A nanobody against a Bacteroidota toxin, change by change

The target, a toxin from Bacteroidota or possibly one domain of it: MATKDEVESFLAELHAKLKIRDVIYKPRGKNQQTLLDLEITSLQRTKEIESLTVSDYSEGPLDEILDKGTDMWVFGINIKGKEVYIKLSKGIPDGPVICHSFHVAEHKMKYPFKK

The starting nanobody: QVQLQESGGGLVQAGGSLRLSCAASGTIFKVKLSGWYRQAPGKQREWVAGINILGEIDYADFVKGRFTISRDNAKNTVFLQMNSLKPEDTAVYYCNRELSSGGKYLGPWGKGTQVTVSS

A model of the two together, with the target as the first chain:
């Protein structure tokens, strides 16, 4: 569980990086099926990531076994009445942001900093 | 605008193989994620396999070990090698390439190519 300040710091770094770098999307079926089911474009997916706030934070950093030392952070948003699970990492320095997950949540999510 | 052309489908006996191709025409600047999808009559379109710009690959569980996605970036073409085909693989197969141009939902889609697997 991160503090609010740690989430703010992560998002500030994420947003700064997104101004100059692309997002790399993992080729996972739940992610692509969610775009089909919700009828949203890949551009809209990117815009949702760019618009994440501290209130959207759910969990992290996660110590997942690998991708080269960048922790994974979990956010949730509502799109067309569905709760969408988003898992991101900043990636390596000077590299793209990595979106590991973007799919309808399988379990109800918690939002520690949502008012 | 990008146009997609799927080809390589047909009628094949169970246990057989087919190789699908997806050629893209038009101006292509960024291909972030390419994928194969399928739709059987009366069912929703479902994801089959994907490959991203880094070459990372994943498959739906129901095709793992039987299907292989690959690409030729010089020809803007993505392939799906389909081995050990089963009657339940019968569907229209579509490819999709996530490009900077978008619509209201995941697109653009080609016409697809019919795969029919007889028992």
């Amino acid at each position: 569980m991160a503090t609010k300040d740690e989430v703010e710091s992560f998002l500030a770094e994420l947003h700064a990086k997104l101004k100059i770098r692309d997002v790399i999307y993992k080729p996972r079926g739940k992610n692509q099926q969610t775009l089909l089911d919700l009828e949203i474009t890949s551009l809209q997916r990117t815009k949702e990531i760019e618009s994440l706030t501290v209130s959207d934070y759910s969990e992290g950093p996660l110590d997942e076994i690998l991708d080269k030392g960048t922790d994974m952070w979990v956010f949730g948003i509502n799109i067309k009445g569905k709760e969408v699970y988003i898992k991101l990492s900043k990636g390596i320095p000077d590299g793209p942001v990595i979106c590991h997950s973007f799919h309808v949540a399988e379990h109800k999510m918690k939002y520690p900093f949502k008012k | 605008q990008v146009q997609l052309q799927e080809s390589g489908g047909g009628l094949v006996q169970a246990g057989g193989s087919l190789r699908l191709s997806c050629a893209a025409s038009g101006t292509i600047f960024k291909v972030k994620l390419s994928g194969w999808y399928r739709q059987a009559p009366g069912k929703q379109r479902e994801w089959v396999a994907g490959i991203n710009i880094l070459g990372e690959i994943d498959y739906a569980d129901f095709v793992k070990g039987r299907f292989t996605i690959s690409r030729d970036n010089a020809k803007n073409t993505v392939f799906l090698q389909m081995n050990s085909l089963k009657p339940e693989d019968t569907a229209v197969y579509y490819c999709n390439r996530e490009l900077s141009s978008g619509g209201k939902y995941l697109g653009p889609w080609g016409k697809g190519t019919q795969v029919t697997v007889s028992s």

Numbering is sequential along each chain, not by an antibody scheme, and residues are the binder's unless labelled as the target's. The site runs from target Asp22 along a strand and loop, through target Pro27, into a helical region spanning target Gly29 to Thr46. CDR1 and CDR2 meet the strand and loop, while CDR3 and the framework cover the helices. All structures and binding effects here are computed, not measured. Each design is compared with the parent, the best design so far.

The first design changes leucine 106 to phenylalanine in CDR3, where the leucine rests against target Leu35 and Leu36. Predicted affinity is about the same, and the parent stays. The ring touches only target Leu35, so extra bulk seems to add nothing.

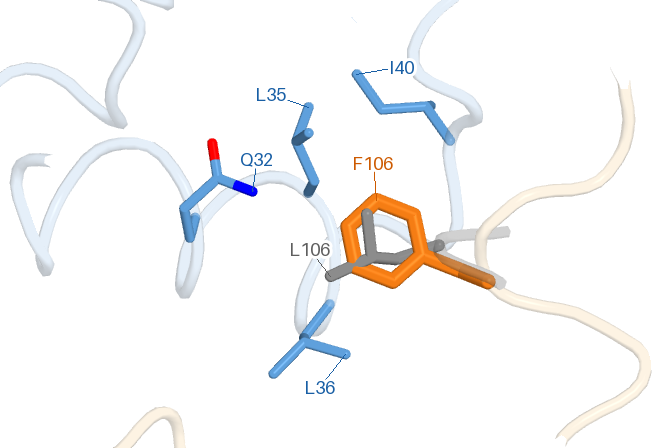
Leucine 106 to phenylalanine near target Leu35 and Leu36, with the old side chain gray, the new one orange and target residues blue. Dashes in these pictures mark polar contacts in a single prediction; the text goes by what most predictions agree on, which may be fewer bonds.

Next come lysine 30 to proline, asparagine 52 to phenylalanine and glycine 102 to leucine. Lys30 forms a salt bridge with target Asp22, Asn52 hydrogen-bonds to the backbone of target Tyr25, and Gly102 has no stable contact. Predicted affinity is far lower, and the parent stands. No reliable binding pose emerges. Losing the polar partners is a plausible cause, but no single change can be blamed.

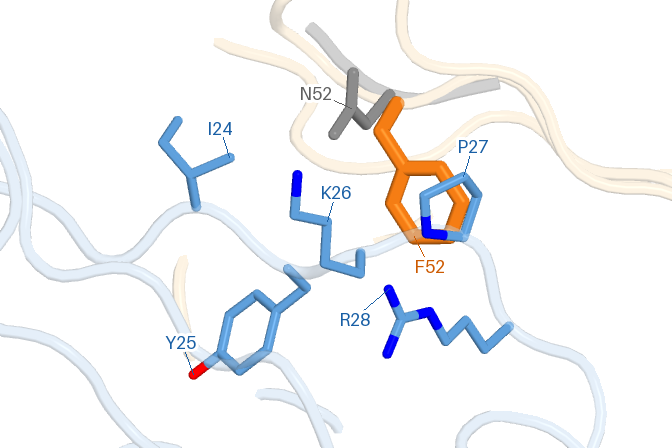
Asparagine 52 to phenylalanine, overlaid on the parent's pose, near target Ile24 through Arg28.

Leucine 106 to valine shortens the side chain lying on target Leu35 and Leu36. This is expected neither to help nor to hurt, so leucine stays. Valine makes no lasting contact, which suggests that this packing contributes little.

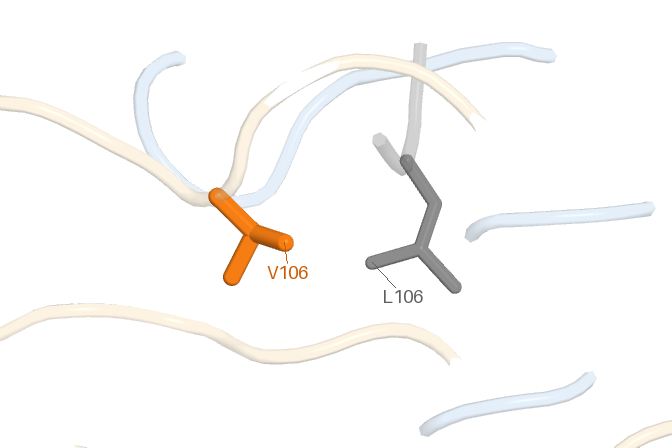
Leucine 106 to valine, with the parent overlaid on the new pose and no target residue close enough to draw.

In CDR1, lysine 32 to glutamine replaces a residue that only grazes target Asp22 and Val23. Predicted affinity is higher, and this design becomes the parent. The glutamine hydrogen-bonds to the backbone of target Val23, probably making better use of the strand edge than the long, mobile lysine.

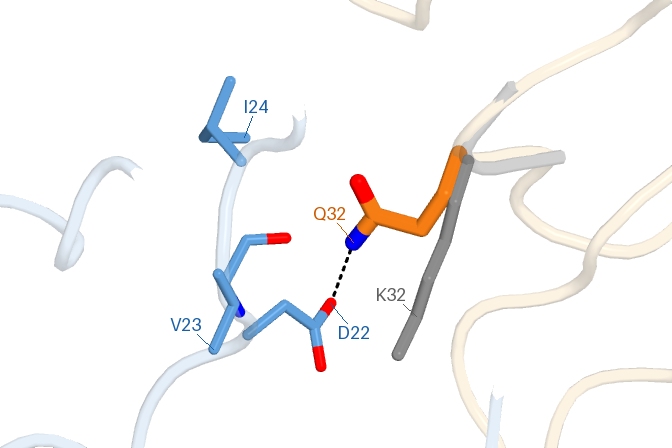
Lysine 32 to glutamine beside target Asp22, Val23 and Ile24.

Tyrosine 105 to leucine alters a CDR3 residue that, in this parent, lies against target Thr41. With predicted affinity essentially level, tyrosine is kept. Leucine merely brushes target Ser42, so the ring's packing appears dispensable.

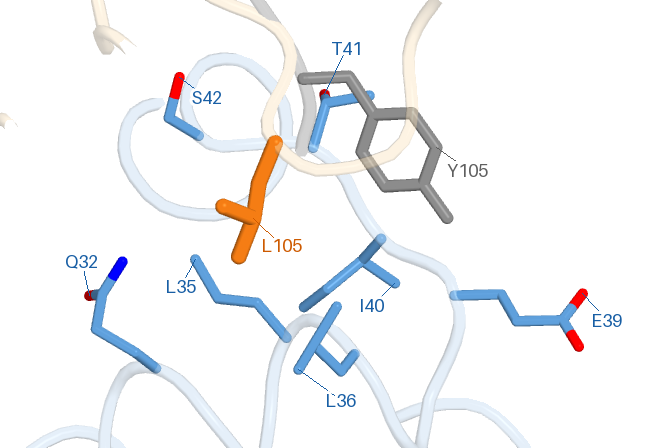
Tyrosine 105 to leucine near target Leu35, Leu36, Thr41 and Ser42.

The next design changes glutamine 32 to leucine, at the side chain bonded to the backbone of target Val23. The change is expected to help and is carried forward. Leu32 packs against target Asp22, and Ile53 gains contact with target Ile24. Leucine cannot make the hydrogen bond, so a closer fit along the strand probably outweighs it.

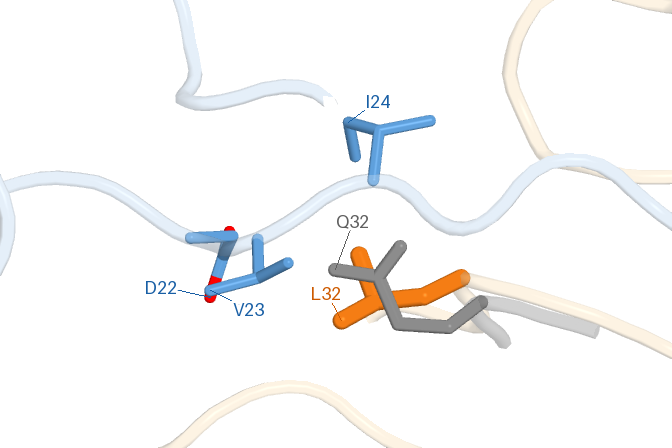
Glutamine 32 to leucine beside target Asp22, Val23 and Ile24.

In CDR2, isoleucine 51 to leucine reshapes a residue at the fringe of target Pro27. Predicted affinity hardly moves, and the parent is retained. Leucine is just as peripheral, which likely explains the indifference.

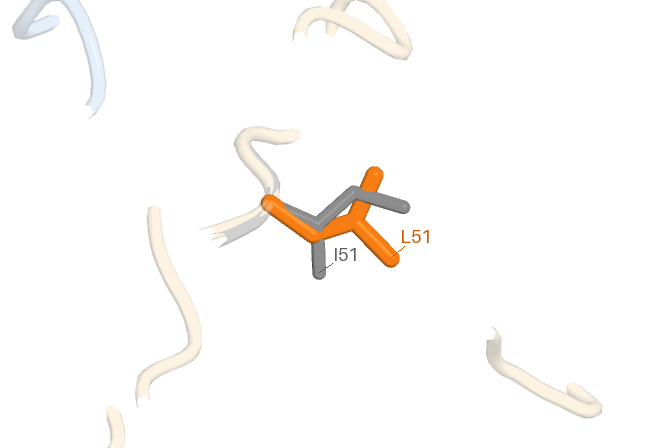
Isoleucine 51 to leucine, with no target residue close enough to draw.

One design combines asparagine 52 to aspartate, leucine 54 to methionine and leucine 106 to alanine. In the parent, Asn52 bonds to the backbone of target Tyr25, Leu54 covers target Ile24, and Leu106 now sits against target Ser42. Predicted affinity is lower, so none is kept. Asp52 forms a salt bridge with target Lys26 and touches target Pro27, but Glu56 and Asp58 lose their packing on that proline. Met54 only skims target Lys68, and Ala106 target Ser42. The new charge pair apparently cannot repay the lost packing and backbone bond, for which aspartate has no side-chain donor, though the changes are not separated.

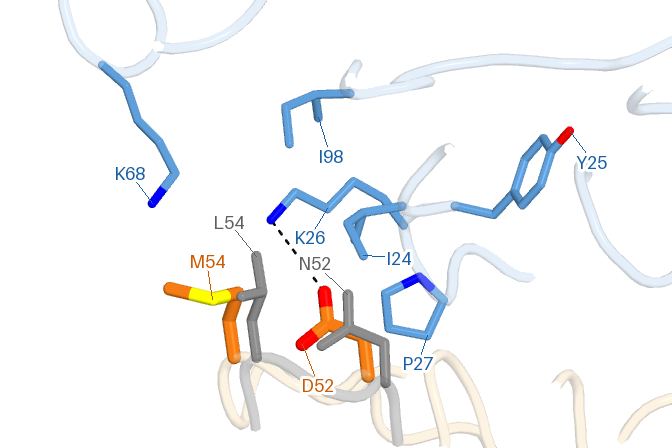
Asparagine 52 to aspartate and leucine 54 to methionine near target Ile24, Tyr25, Lys26, Pro27 and Lys68.

Leucine 32 to isoleucine, glycine 50 to arginine and leucine 106 to alanine are tried together. Leu32 packs against target Asp22, Gly50 is just within reach of target Pro27, and Leu106 meets target Ser42. The combination is expected to hurt greatly and is dropped. It yields no trustworthy pose. Arginine may be too large for the glycine's space, but that remains a guess.

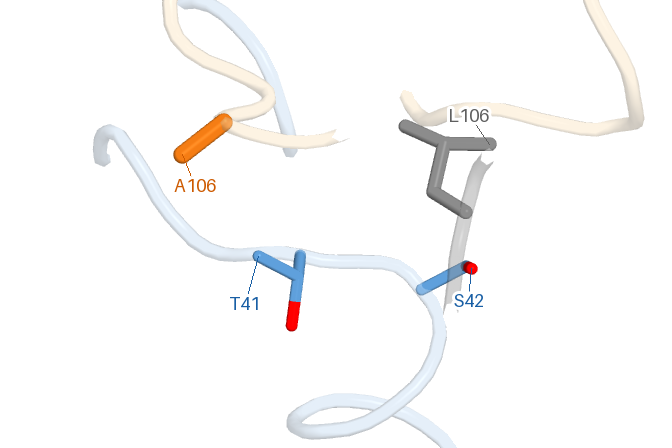
Leucine 106 to alanine, overlaid on the parent's pose, near target Thr41 and Ser42.

Serine 101 to aspartate adds charge at a CDR3 position with no stable target contact. Predicted affinity is much as before, and serine remains. The aspartate finds no partner either.

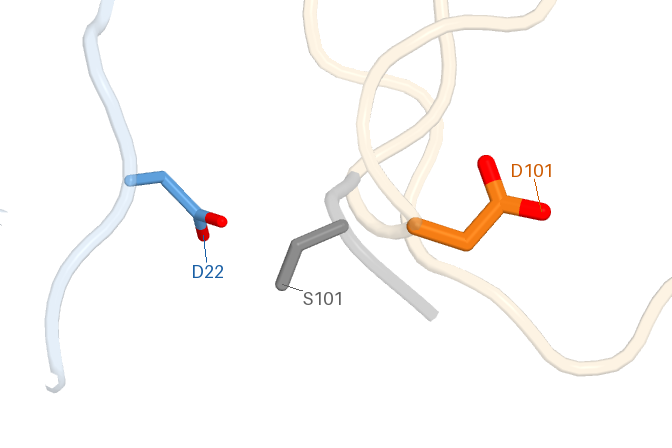
Serine 101 to aspartate near target Asp22.

The following design makes valine 31 to threonine, glutamate 56 to aspartate and glycine 107 to aspartate. Val31 and Gly107 have no persistent contacts, while Glu56 lies on target Lys26 and Pro27 and forms a salt bridge with the lysine. Predicted affinity is higher, and all three enter the parent. Thr31 remains out of contact, and Asp56 keeps the glutamate's interactions. Asp107 packs against target Ser42 and hydrogen-bonds to its side chain and backbone. Trp47 also gains target Pro27, and Tyr105 hydrogen-bonds to target Asp22. A carboxylate suits the serine's hydrogen-bond donors, but these changes are never tested apart, so the credit belongs to the set.

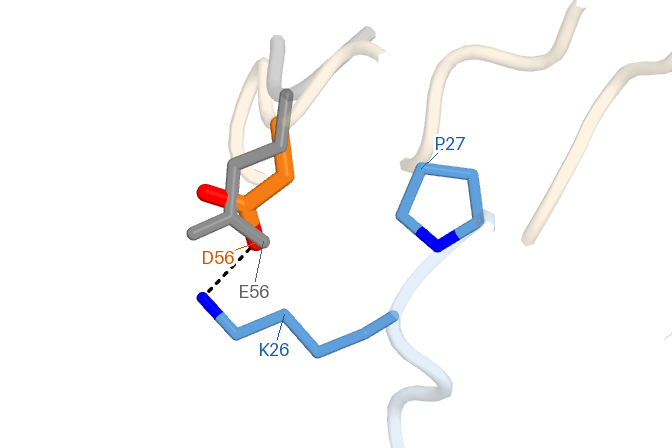
Glutamate 56 to aspartate beside target Lys26 and Pro27.

Then come lysine 30 to arginine, leucine 54 to phenylalanine and tyrosine 105 to leucine. Lys30 pairs with target Asp22, Leu54 covers target Ile24, and Tyr105 bonds to target Asp22 while resting on target Leu43. No clear shift in predicted affinity follows, so the parent holds. Arg30 keeps the salt bridge, Phe54 spreads over target Ile24, Pro96 and Ile98, and Leu105 meets target Leu43 and Thr46. However, the tyrosine's hydrogen bond is gone, Trp47 leaves target Pro27, and Glu98 loses its hydrogen bond to target Gln32. Gains and losses may cancel.

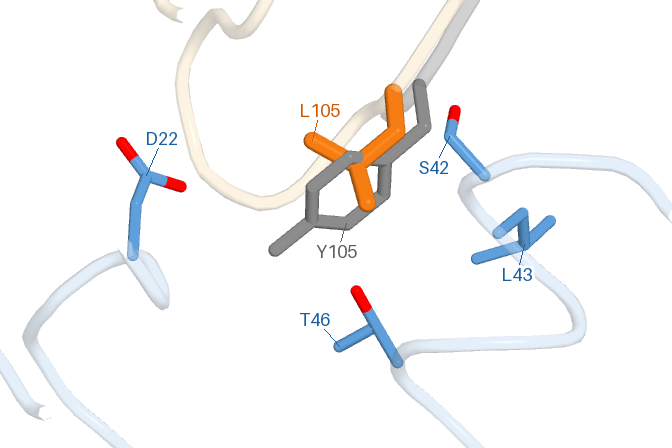
Tyrosine 105 to leucine near target Asp22, Ser42, Leu43 and Thr46.

Another design joins leucine 33 to aspartate, asparagine 52 to threonine and leucine 54 to asparagine. Leu33 rests on target Pro27, Asn52 and Leu54 both touch target Ile24, and Asn52 bonds to the backbone of target Tyr25. Predicted affinity is much lower, and the design is set aside. No pose can be assigned with confidence. Polar groups probably suit these nonpolar surfaces poorly, and threonine may not reach the backbone, but the individual costs are unknown.

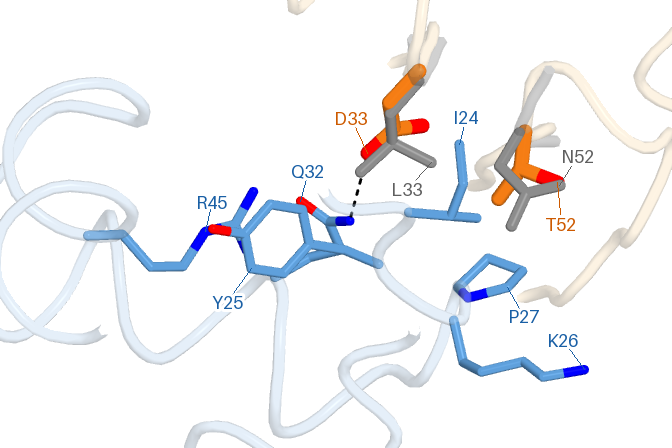
Asparagine 52 to threonine and leucine 33 to aspartate near target Ile24, Tyr25, Pro27 and Gln32.

Leucine 33 to proline is a lone change at the residue lying on target Pro27. It is expected to hurt severely, so leucine stays. Pro33 holds no contact, and Lys30, Leu32 and Tyr105 all lose target Asp22. Proline restricts the backbone and lacks an amide hydrogen, so it may distort CDR1 as well as removing packing.

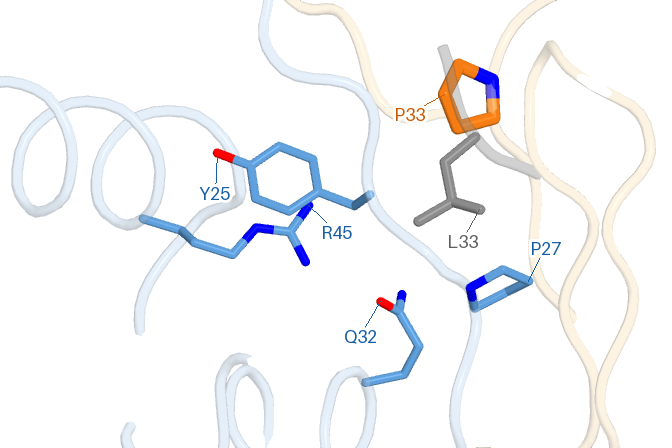
Leucine 33 to proline near target Tyr25, Pro27, Gln32 and Arg45.

Isoleucine 51 to valine trims the residue at the edge of target Pro27. Predicted affinity is effectively unchanged, as is the parent. Valine also scarcely reaches the proline, so these aliphatic side chains seem interchangeable here.

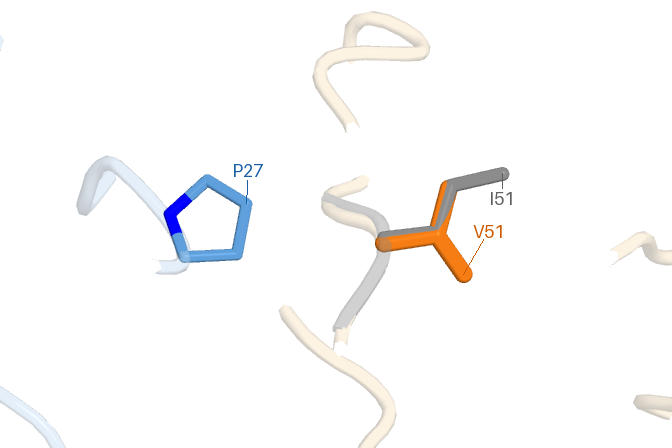
Isoleucine 51 to valine near target Pro27.

Leucine 33 to isoleucine moves the branch point of the side chain on target Pro27. Little difference in affinity is predicted, and leucine is kept. Ile33 packs against target Pro27 and Gln32, and Asp58 gains target Arg28, while Tyr37 loses its hydrogen bond to target Gln32 and Trp47 slips off target Pro27. A hydrophobic side chain of this size seems sufficient.

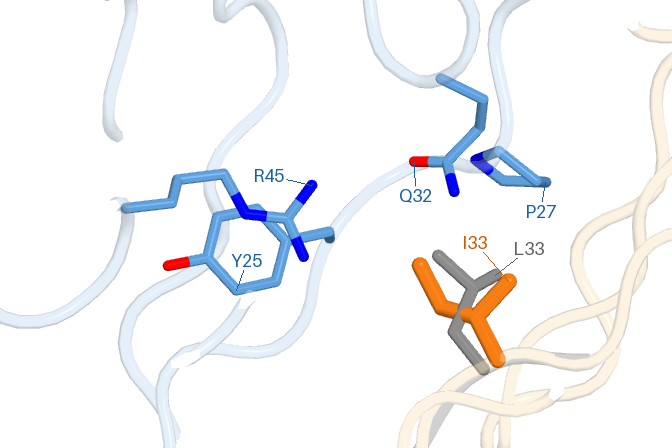
Leucine 33 to isoleucine near target Tyr25, Pro27, Gln32 and Arg45.

Leucine 32 to histidine puts a polar ring where leucine packs against target Asp22. Predicted affinity is comparable, and the parent stays. His32 keeps that packing, though Ser100 and Tyr105 lose their hydrogen bonds to target Asp22. Fit may matter more than hydrophobicity at this position.

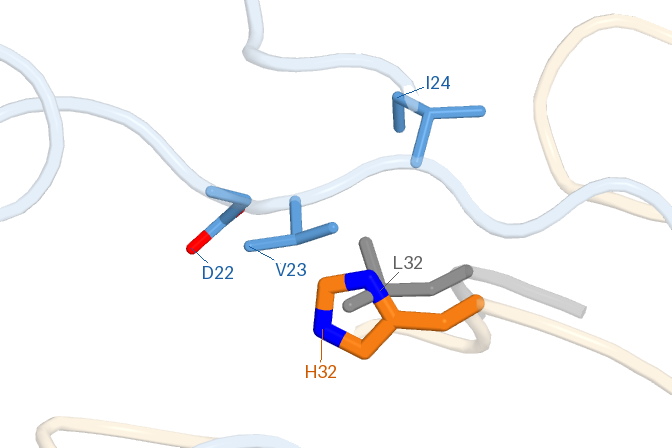
Leucine 32 to histidine beside target Asp22, Val23 and Ile24.

The best design overall carries valine 31 to threonine, lysine 32 to leucine, glutamate 56 to aspartate and glycine 107 to aspartate. Its predicted affinity is far higher than the start's, and its interface is modelled with confidence.

Its sequence: QVQLQESGGGLVQAGGSLRLSCAASGTIFKTLLSGWYRQAPGKQREWVAGINILGDIDYADFVKGRFTISRDNAKNTVFLQMNSLKPEDTAVYYCNRELSSGGKYLDPWGKGTQVTVSS

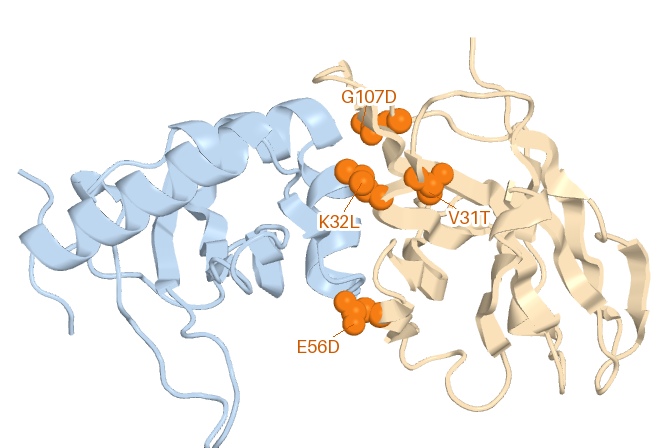
The final complex, with the target pale blue, the binder pale orange and side chains that differ from the start as orange spheres.

Around target Asp22, the predictions favor lysine or arginine at binder position 30 and a packing residue, leucine or histidine, at 32. They favor leucine or isoleucine at 33 against target Pro27, asparagine at 52 for the backbone of target Tyr25, a hydrophobic residue at 54 over target Ile24, and an acid at 56 beside target Lys26. Aspartate at 107, facing target Ser42, is supported only as part of a set. Tyr37, Arg45, Trp47, Glu98 and Trp109 hold the helical region in the model but are never varied. Positions 51, 101, 105 and 106 tolerate the single changes tried without predicted gain. The clearest thing to avoid is proline at 33. Replacing Asn52, putting polar residues at 33 and 54, and placing arginine at 50 also look risky, although that evidence comes only from combined changes.